Engineer: The target is FMN reductase from Alphaproteobacteria.

Target sequence: MHMEILSGNPSPAGRTSRLALDVGQELASCLDLPAPEEVIELSAYASGLFEWGNATIAELKARLDASRFIVIATPTYKASYTGLLKAFLDTYSAGDLAGHVVVPVFTGGSPAHSLAPDFTLRPLLVELGASVPTPSLYVVSSLLDGENTVAADFVHDNRFTLKGAAHGLRLLEESAA

Starting binder sequence: SPRDARLYRALRVYFDAYMARRAMRLLSKGEMSLEDLAEFLRILQAGVGDPETRRRIEYTRDVLERMAREDAAQ

The two are predicted to dock like this:
């Protein structure tokens, strides 16, 4: 079982990517998986996203398809996910993420947007066929300054759901074999 | 509680059951205030063309704002 960490932030290597990696590392510990060491920054793929049949995008999608758990992280833009993330997700057809568990992670400036992830991104991911078993994590960015337990608390609070999803994926893989 | 029942009913005017329960949990944990939620609905309403959907959002916002004022008065 393999995990990937994806950020839709146009500005790479910021707080959103750091939180995504922290969540991925906590997930790996919770599920007894290898700890992820990198974040796939969609900003590096922007030039290919509007080219039909782009090979670099196809390779990225093949890499994600080989995974089972995907952390998808984004800053909150306009009470929603970024246009960059949308452009990438628009390269999928309905049902293409079947057999994947997605954990959505948002950073934002205001608690007024705390429902934005589950109101905006979750329906899109479900349309694409992903399993989204946990609530999305929404974090006001200032809470990430300095020491914090945000990722650890989120994974701990959802640990039974996450372990159940991992177990279900193993059973489905056995049945397909 | 009666207050939680009132809140849930107001949310269900616009939100489905999943989103209503998600909002209730955020409110109960203090991660979001009634004012924050009313502001979120105001943002959503700006993008809604359907008059019936706009009326549902307006109704839910009005109840949330009244409940927030009631809480502040205590």
């Amino acid at each position: 079982m393999h995990m990937e960490i994806l950020s839709g932030n146009p500005s790479p290597a910021g707080r959103t990517s750091r939180l995504a990696l922290d969540v991925g590392q906590e997930l790996a510990s919770c599920l007894d998986l290898p700890a992820p060491e990198e974040v796939i920054e969609l900003s590096a793929y922007a030039s290919g996203l509007f080219e039909w049949g782009n090979a670099t995008i196809a390779e990225l999608k093949a890499r994600l398809d080989a995974s089972r758990f995907i952390v998808i992280a984004t800053p909150t833009y306009k009470a929603s996910y970024t246009g960059l993330l949308k452009a990438f997700l628009d390269t999928y057809s309905a049902g293409d993420l079947a057999g994947h568990v997605v954990v959505p992670v948002f950073t934002g400036g205001s608690p007024a947007h705390s429902l934005a992830p589950d109101f905006t991104l979750r329906p899109l991911l479900v349309e694409l066929g992903a399993s989204v078993p946990t609530p999305s994590l929404y974090v006001v960015s200032s809470l990430l300054d300095g020491e914090n337990t945000v990722a650890a608390d989120f994974v701990h609070d959802n640990r039974f759901t996450l372990k159940g999803a991992a177990h279900g994926l193993r059973l489905l893989e056995e049945s397909a074999a | 509680s009666p207050r939680d029942a009132r809140l849930y009913r107001a949310l269900r005017v616009y939100f489905d059951a999943y989103m209503a329960r998600r909002a209730m949990r955020l409110l109960s944990k203090g991660e979001m205030s009634l004012e924050d939620l009313a502001e979120f609905l105001r943002i959503l309403q700006a993008g809604v063309g359907d008059p019936e959907t706009r009326r549902r959002i307006e109704y839910t916002r009005d109840v949330l704002e009244r409940m927030a004022r009631e809480d502040a008065a205590q």

Analyst: All structures and binding outcomes here are computed predictions, not measurements.

Engineer: The first design combines Y18Q and E31W. Binder Tyr18 rests against target Asp118 and Arg122, while binder Glu31 grazes target Pro111 and Ser114. True or false: this would outperform the starting binder.

Analyst: False, it is predicted to do far worse, with no reliable bound arrangement. Losing the tyrosine's packing or adding a bulky tryptophan could be responsible. The starting binder remains the working design.

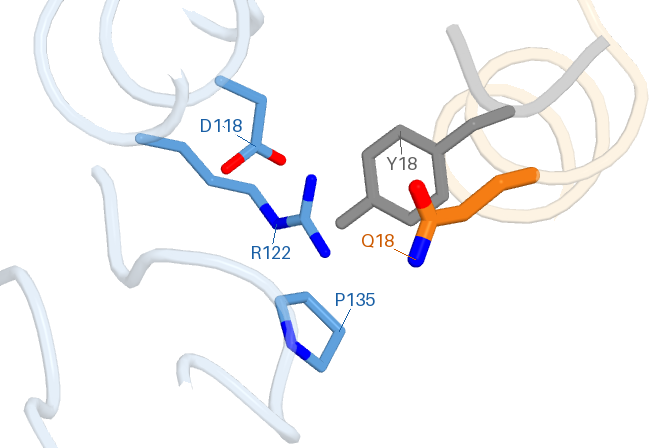
Y18Q near target Asp118, Arg122 and Pro135, with the old side chain gray, the new one orange and target residues blue. The close-ups each come from a single predicted structure, whose polar contacts are dashed; the text counts only contacts that most of the models share.

Engineer: Does E31Q alone, at that lightly touching loop position, weaken binding?

Analyst: No, predicted binding is about the same. Gln31 brushes target Pro111, Ser114 and Tyr138, probably too lightly to matter. The mutation is not kept.

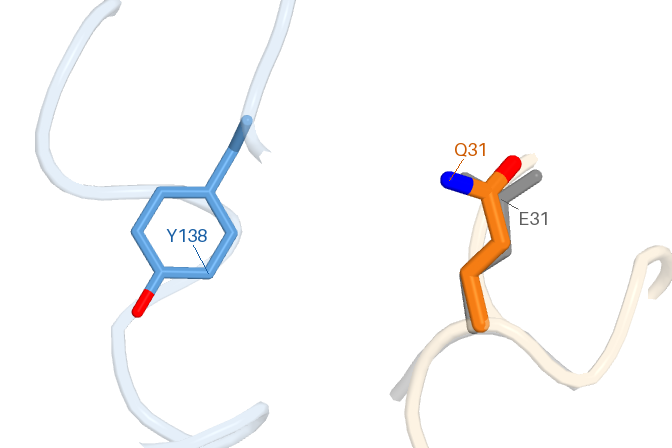
E31Q beside target Tyr138.

Engineer: Phe40, in the binder's third helix, contacts target Leu115, Ala116 and Phe119. Does F40M leave binding unchanged?

Analyst: No, predicted binding drops sharply, and the binder's placement becomes uncertain. Flexible methionine probably cannot replace a broad, rigid ring on this hydrophobic patch.

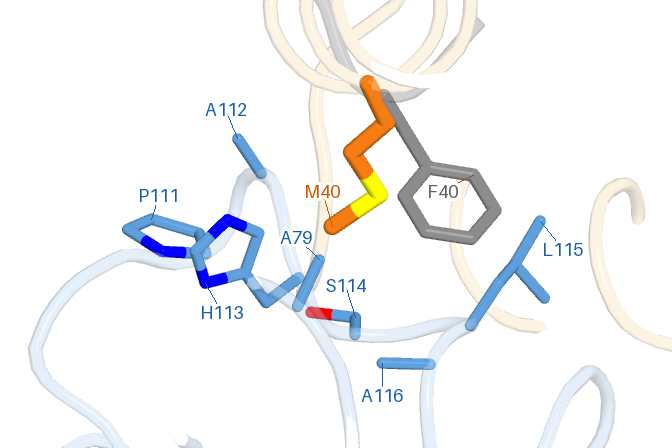
F40M overlaid on the earlier pose, near target Leu115 and Ala116.

Engineer: In the same helix, Asp36 meets target Pro111 and Ala112, and Glu39 also meets that alanine. Tell me plainly whether D36E with E39D helps or harms.

Analyst: It harms predicted binding badly, leaving no convincing complex. Both charges are preserved, so side-chain length may matter at one or both positions.

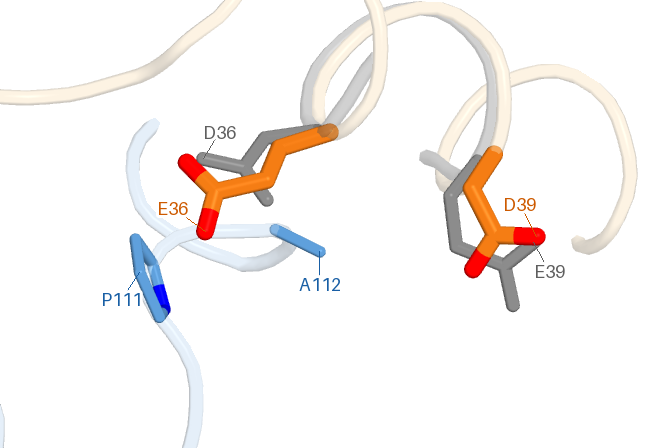
D36E and E39D overlaid on the earlier pose, near target Pro111 and Ala112.

Engineer: Arg22, in the binder's second helix, forms a salt bridge with target Asp118. It also touches the target's Leu115 and Pro135 and hydrogen-bonds to its Ser136 backbone. True or false: R22F would beat the working design.

Analyst: False, it is expected to fall far behind, with no dependable binding mode. Phenylalanine can make neither polar interaction, which likely explains the loss.

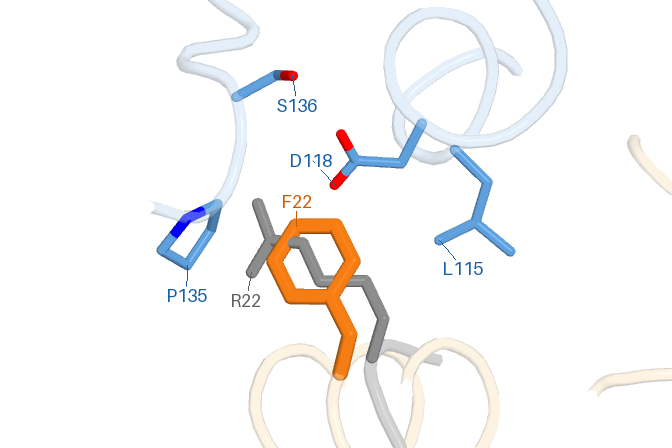
R22F near target Leu115, Asp118, Pro135 and Ser136.

Engineer: Ile43, in the binder's third helix, only skims target Ala79 and His113. Does I43E make a weaker binder?

Analyst: No, a much stronger one in the prediction, and this becomes the working design. Glu43 lies against target His113 and hydrogen-bonds to it. A carboxylate suits histidine's polar ring, apparently enough to outweigh binder Arg22 losing its contact with target Leu115 and its bond to Ser136.

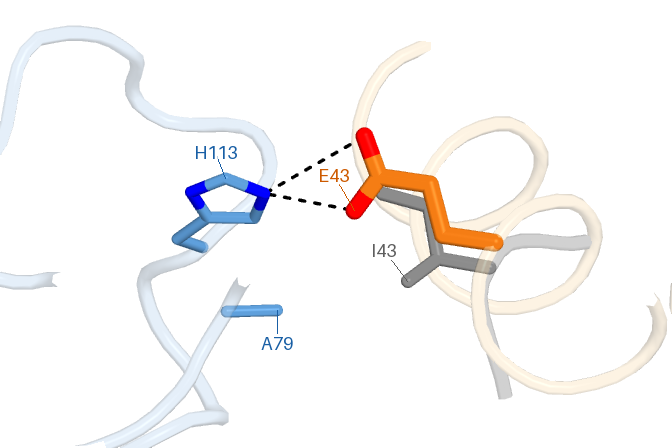
I43E beside target Ala79 and His113.

Engineer: E43A trims away the side chain that bonds to target His113. Is binding unchanged?

Analyst: No, modelled binding falls steeply. Ala43 makes no lasting target contact, and although binder Arg22 regains both interactions, they do not compensate. This supports the histidine contact as the source of the gain, and Glu43 stays.

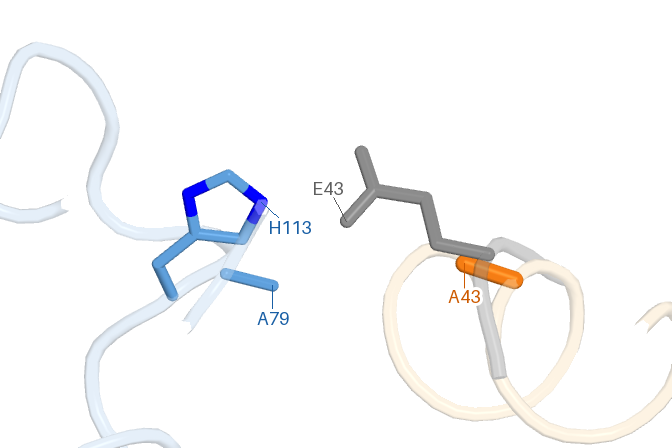
E43A beside target Ala79 and His113.

Engineer: Binder Met19, in the second helix, sits against target Leu115, Asp118 and Phe119, while binder Glu31 still grazes target Pro111 and Ser114. Does M19L with E31Q help or harm?

Analyst: It helps predicted binding, and both mutations join the working design. Leu19 keeps the same partners and Gln31 hydrogen-bonds to the backbone of target Tyr138, though binder Met32 loses touch with target Leu115. The new bond or leucine's lower flexibility may contribute. E31Q alone made little difference in the starting binder, but neither mutation is isolated here.

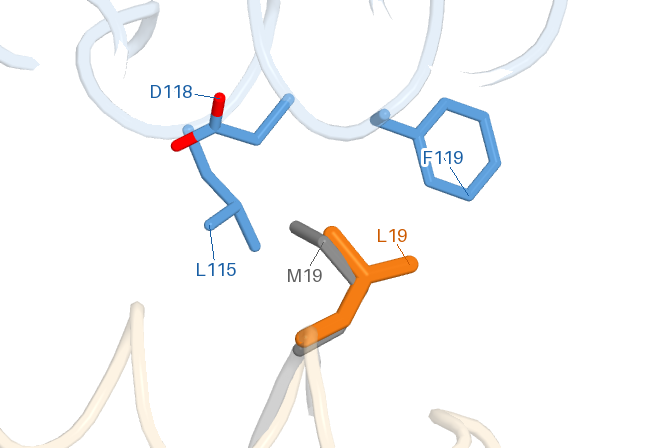
M19L among target Leu115, Asp118 and Phe119.

Engineer: Binder Phe15, in a loop, contacts target Leu115 and Phe119, while Glu58, in the binder's fourth helix, has no regular target partner. True or false: F15L with E58Q would outperform the working design.

Analyst: False, they are predicted to roughly tie, so neither mutation is kept. Leu15 retains only target Phe119, and binder Gln58 stays out of the interface. A smaller hydrophobic side chain seems adequate at position 15.

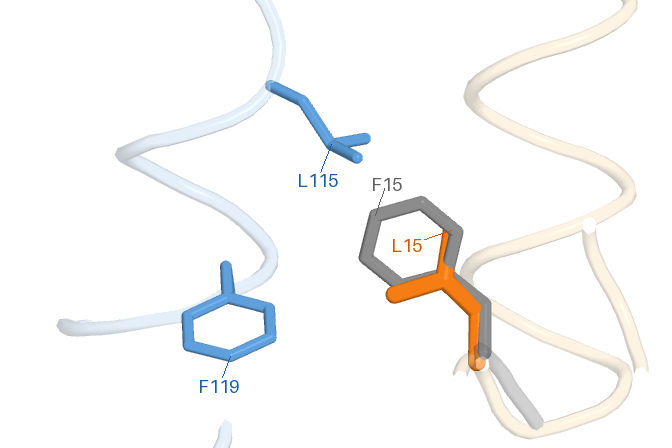
F15L near target Leu115 and Phe119.

Engineer: Binder Arg22 now pairs with target Asp118 and touches Pro135, and binder Glu39 rests on target Ala112. Does R22K with E39G weaken binding?

Analyst: Yes, it is predicted to be far weaker. Lys22 keeps the salt bridge and reaches target Leu115 and the Ser136 backbone, and binder Tyr18 gains a hydrogen bond to target Asp118. However, binder Gly39 loses contact, and the binder's Leu19, Gln31 and Met32 lose their links to target Leu115, Tyr138 and Ser114, respectively. Glycine may loosen the helix, or lysine may shift the fit.

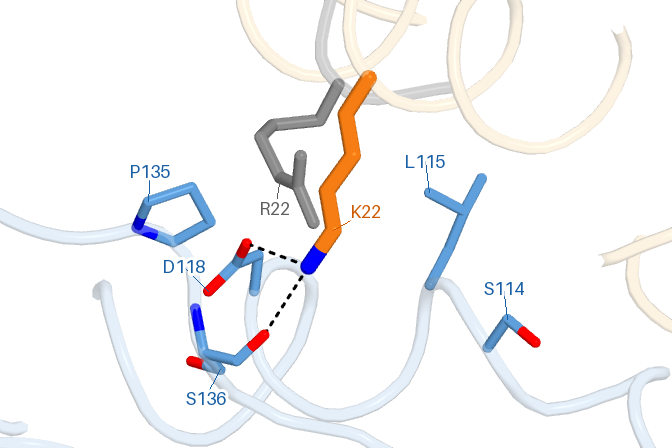
R22K near target Leu115, Asp118, Pro135 and Ser136.

Engineer: Binder Ala23, in the second helix, touches target Leu115, and binder Asp36 touches target Pro111 and Ala112. Does A23W with D36W leave binding unchanged?

Analyst: No, computed binding goes far down, and no credible complex emerges. Either tryptophan could be too large where a short side chain already reaches the target.

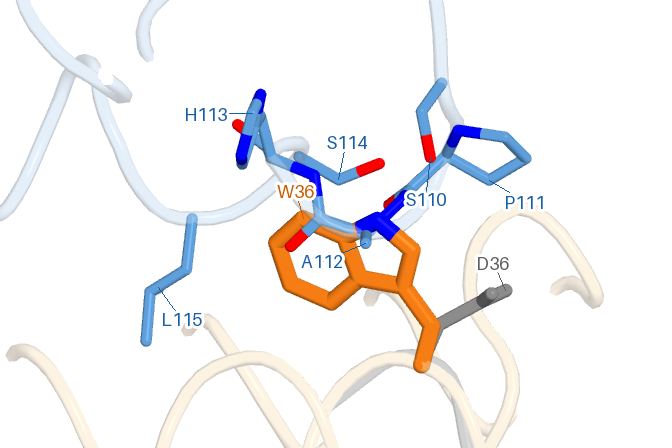
D36W overlaid on the earlier pose, near target Pro111 and Ala112.

Engineer: Pro2, in the binder's first helix, has no consistent target contact, while Leu44, in its third, meets target Phe119. Plainly, does P2E with L44V help or harm?

Analyst: Neither, really, according to the prediction. Binder Val44 still reaches target Phe119 and binder Glu2 stays uninvolved, which probably explains the tie. The working design stands.

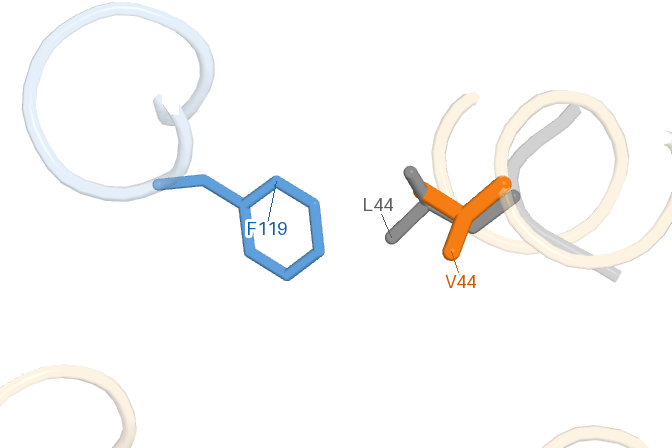
L44V beside target Phe119.

Engineer: Binder Phe15 and Ala23 share target Leu115, and the former also touches target Phe119. True or false: F15M with A23D would bind better than the working design.

Analyst: False, it is predicted to bind far worse, with no trustworthy placement. Burying aspartate's charge against a leucine is a plausible cause, though the methionine may contribute.

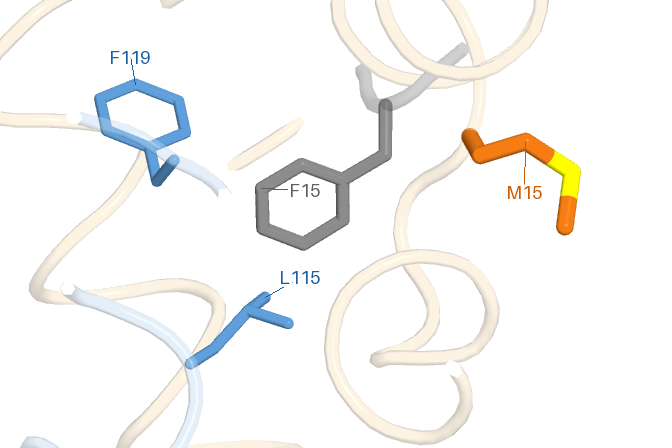
F15M overlaid on the earlier pose, near target Leu115 and Phe119.

Engineer: Does L44V alone, shortening the leucine that meets target Phe119, weaken binding?

Analyst: No, expected binding is essentially unchanged. Valine keeps that contact, suggesting some tolerance for size here. The working design retains Leu44.

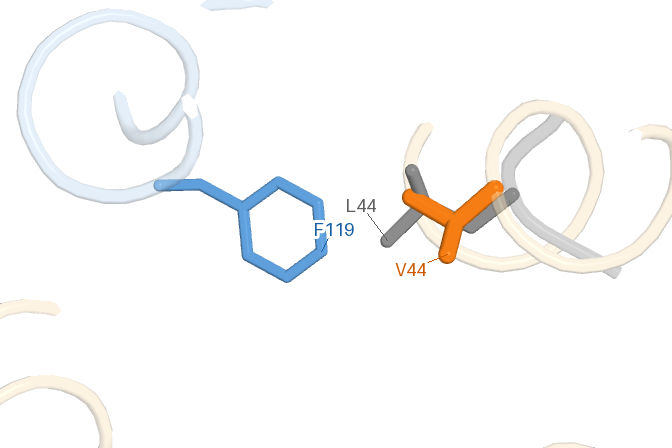
L44V next to target Phe119.

Engineer: Binder Ala23 lies against target Leu115, and binder Glu39 against target Ala112. Does A23N with E39Q leave binding where it is?

Analyst: No, predicted binding is much poorer, and the complex is too uncertain to read contacts from. Asparagine may be too large or polar beside the leucine, but losing the charge at position 39 could also matter.

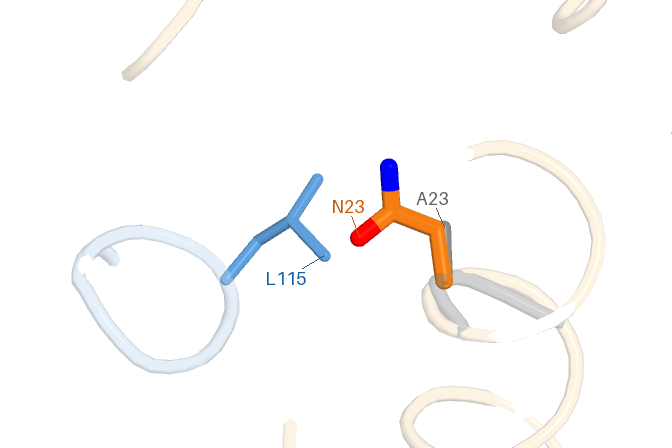
A23N overlaid on the earlier pose, near target Leu115.

Engineer: Which design comes out best overall?

Analyst: The one carrying M19L, E31Q and I43E. It has a confidently modelled interface and is predicted to bind far better than the starting binder.

Final sequence: SPRDARLYRALRVYFDAYLARRAMRLLSKGQMSLEDLAEFLRELQAGVGDPETRRRIEYTRDVLERMAREDAAQ

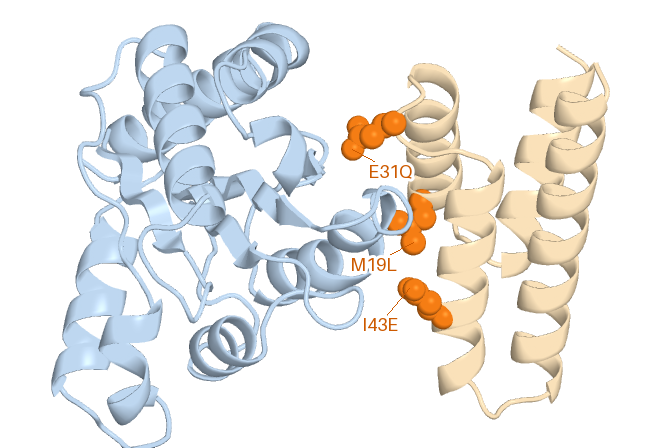
The final complex, with the target pale blue, the binder pale orange and side chains that differ from the start as orange spheres.

Engineer: What does this target want from a binder?

Analyst: The predictions favor hydrophobic cover over target Leu115 and Phe119, supplied by binder Tyr14, Phe15, Leu19, Ala23, Leu26, Phe40 and Leu44. Position 40 strongly prefers phenylalanine to methionine, whereas 15 appears to accept leucine and 44 accepts valine.

Around that patch, they favor well-placed polar partners. The clearest are binder Glu43 for target His113 and binder Arg22 for target Asp118. Binder Tyr18 against target Arg122 and binder Gln31 at the target's Tyr138 backbone also look useful, though the support comes from paired mutations.

They argue against alanine or isoleucine at 43 and phenylalanine at 22. They also suggest avoiding bulky or polar replacements for binder Ala23, and preserving binder Asp36 and Glu39 beside target Ala112. Every design changing any of those three is predicted to do far worse, although none is changed alone.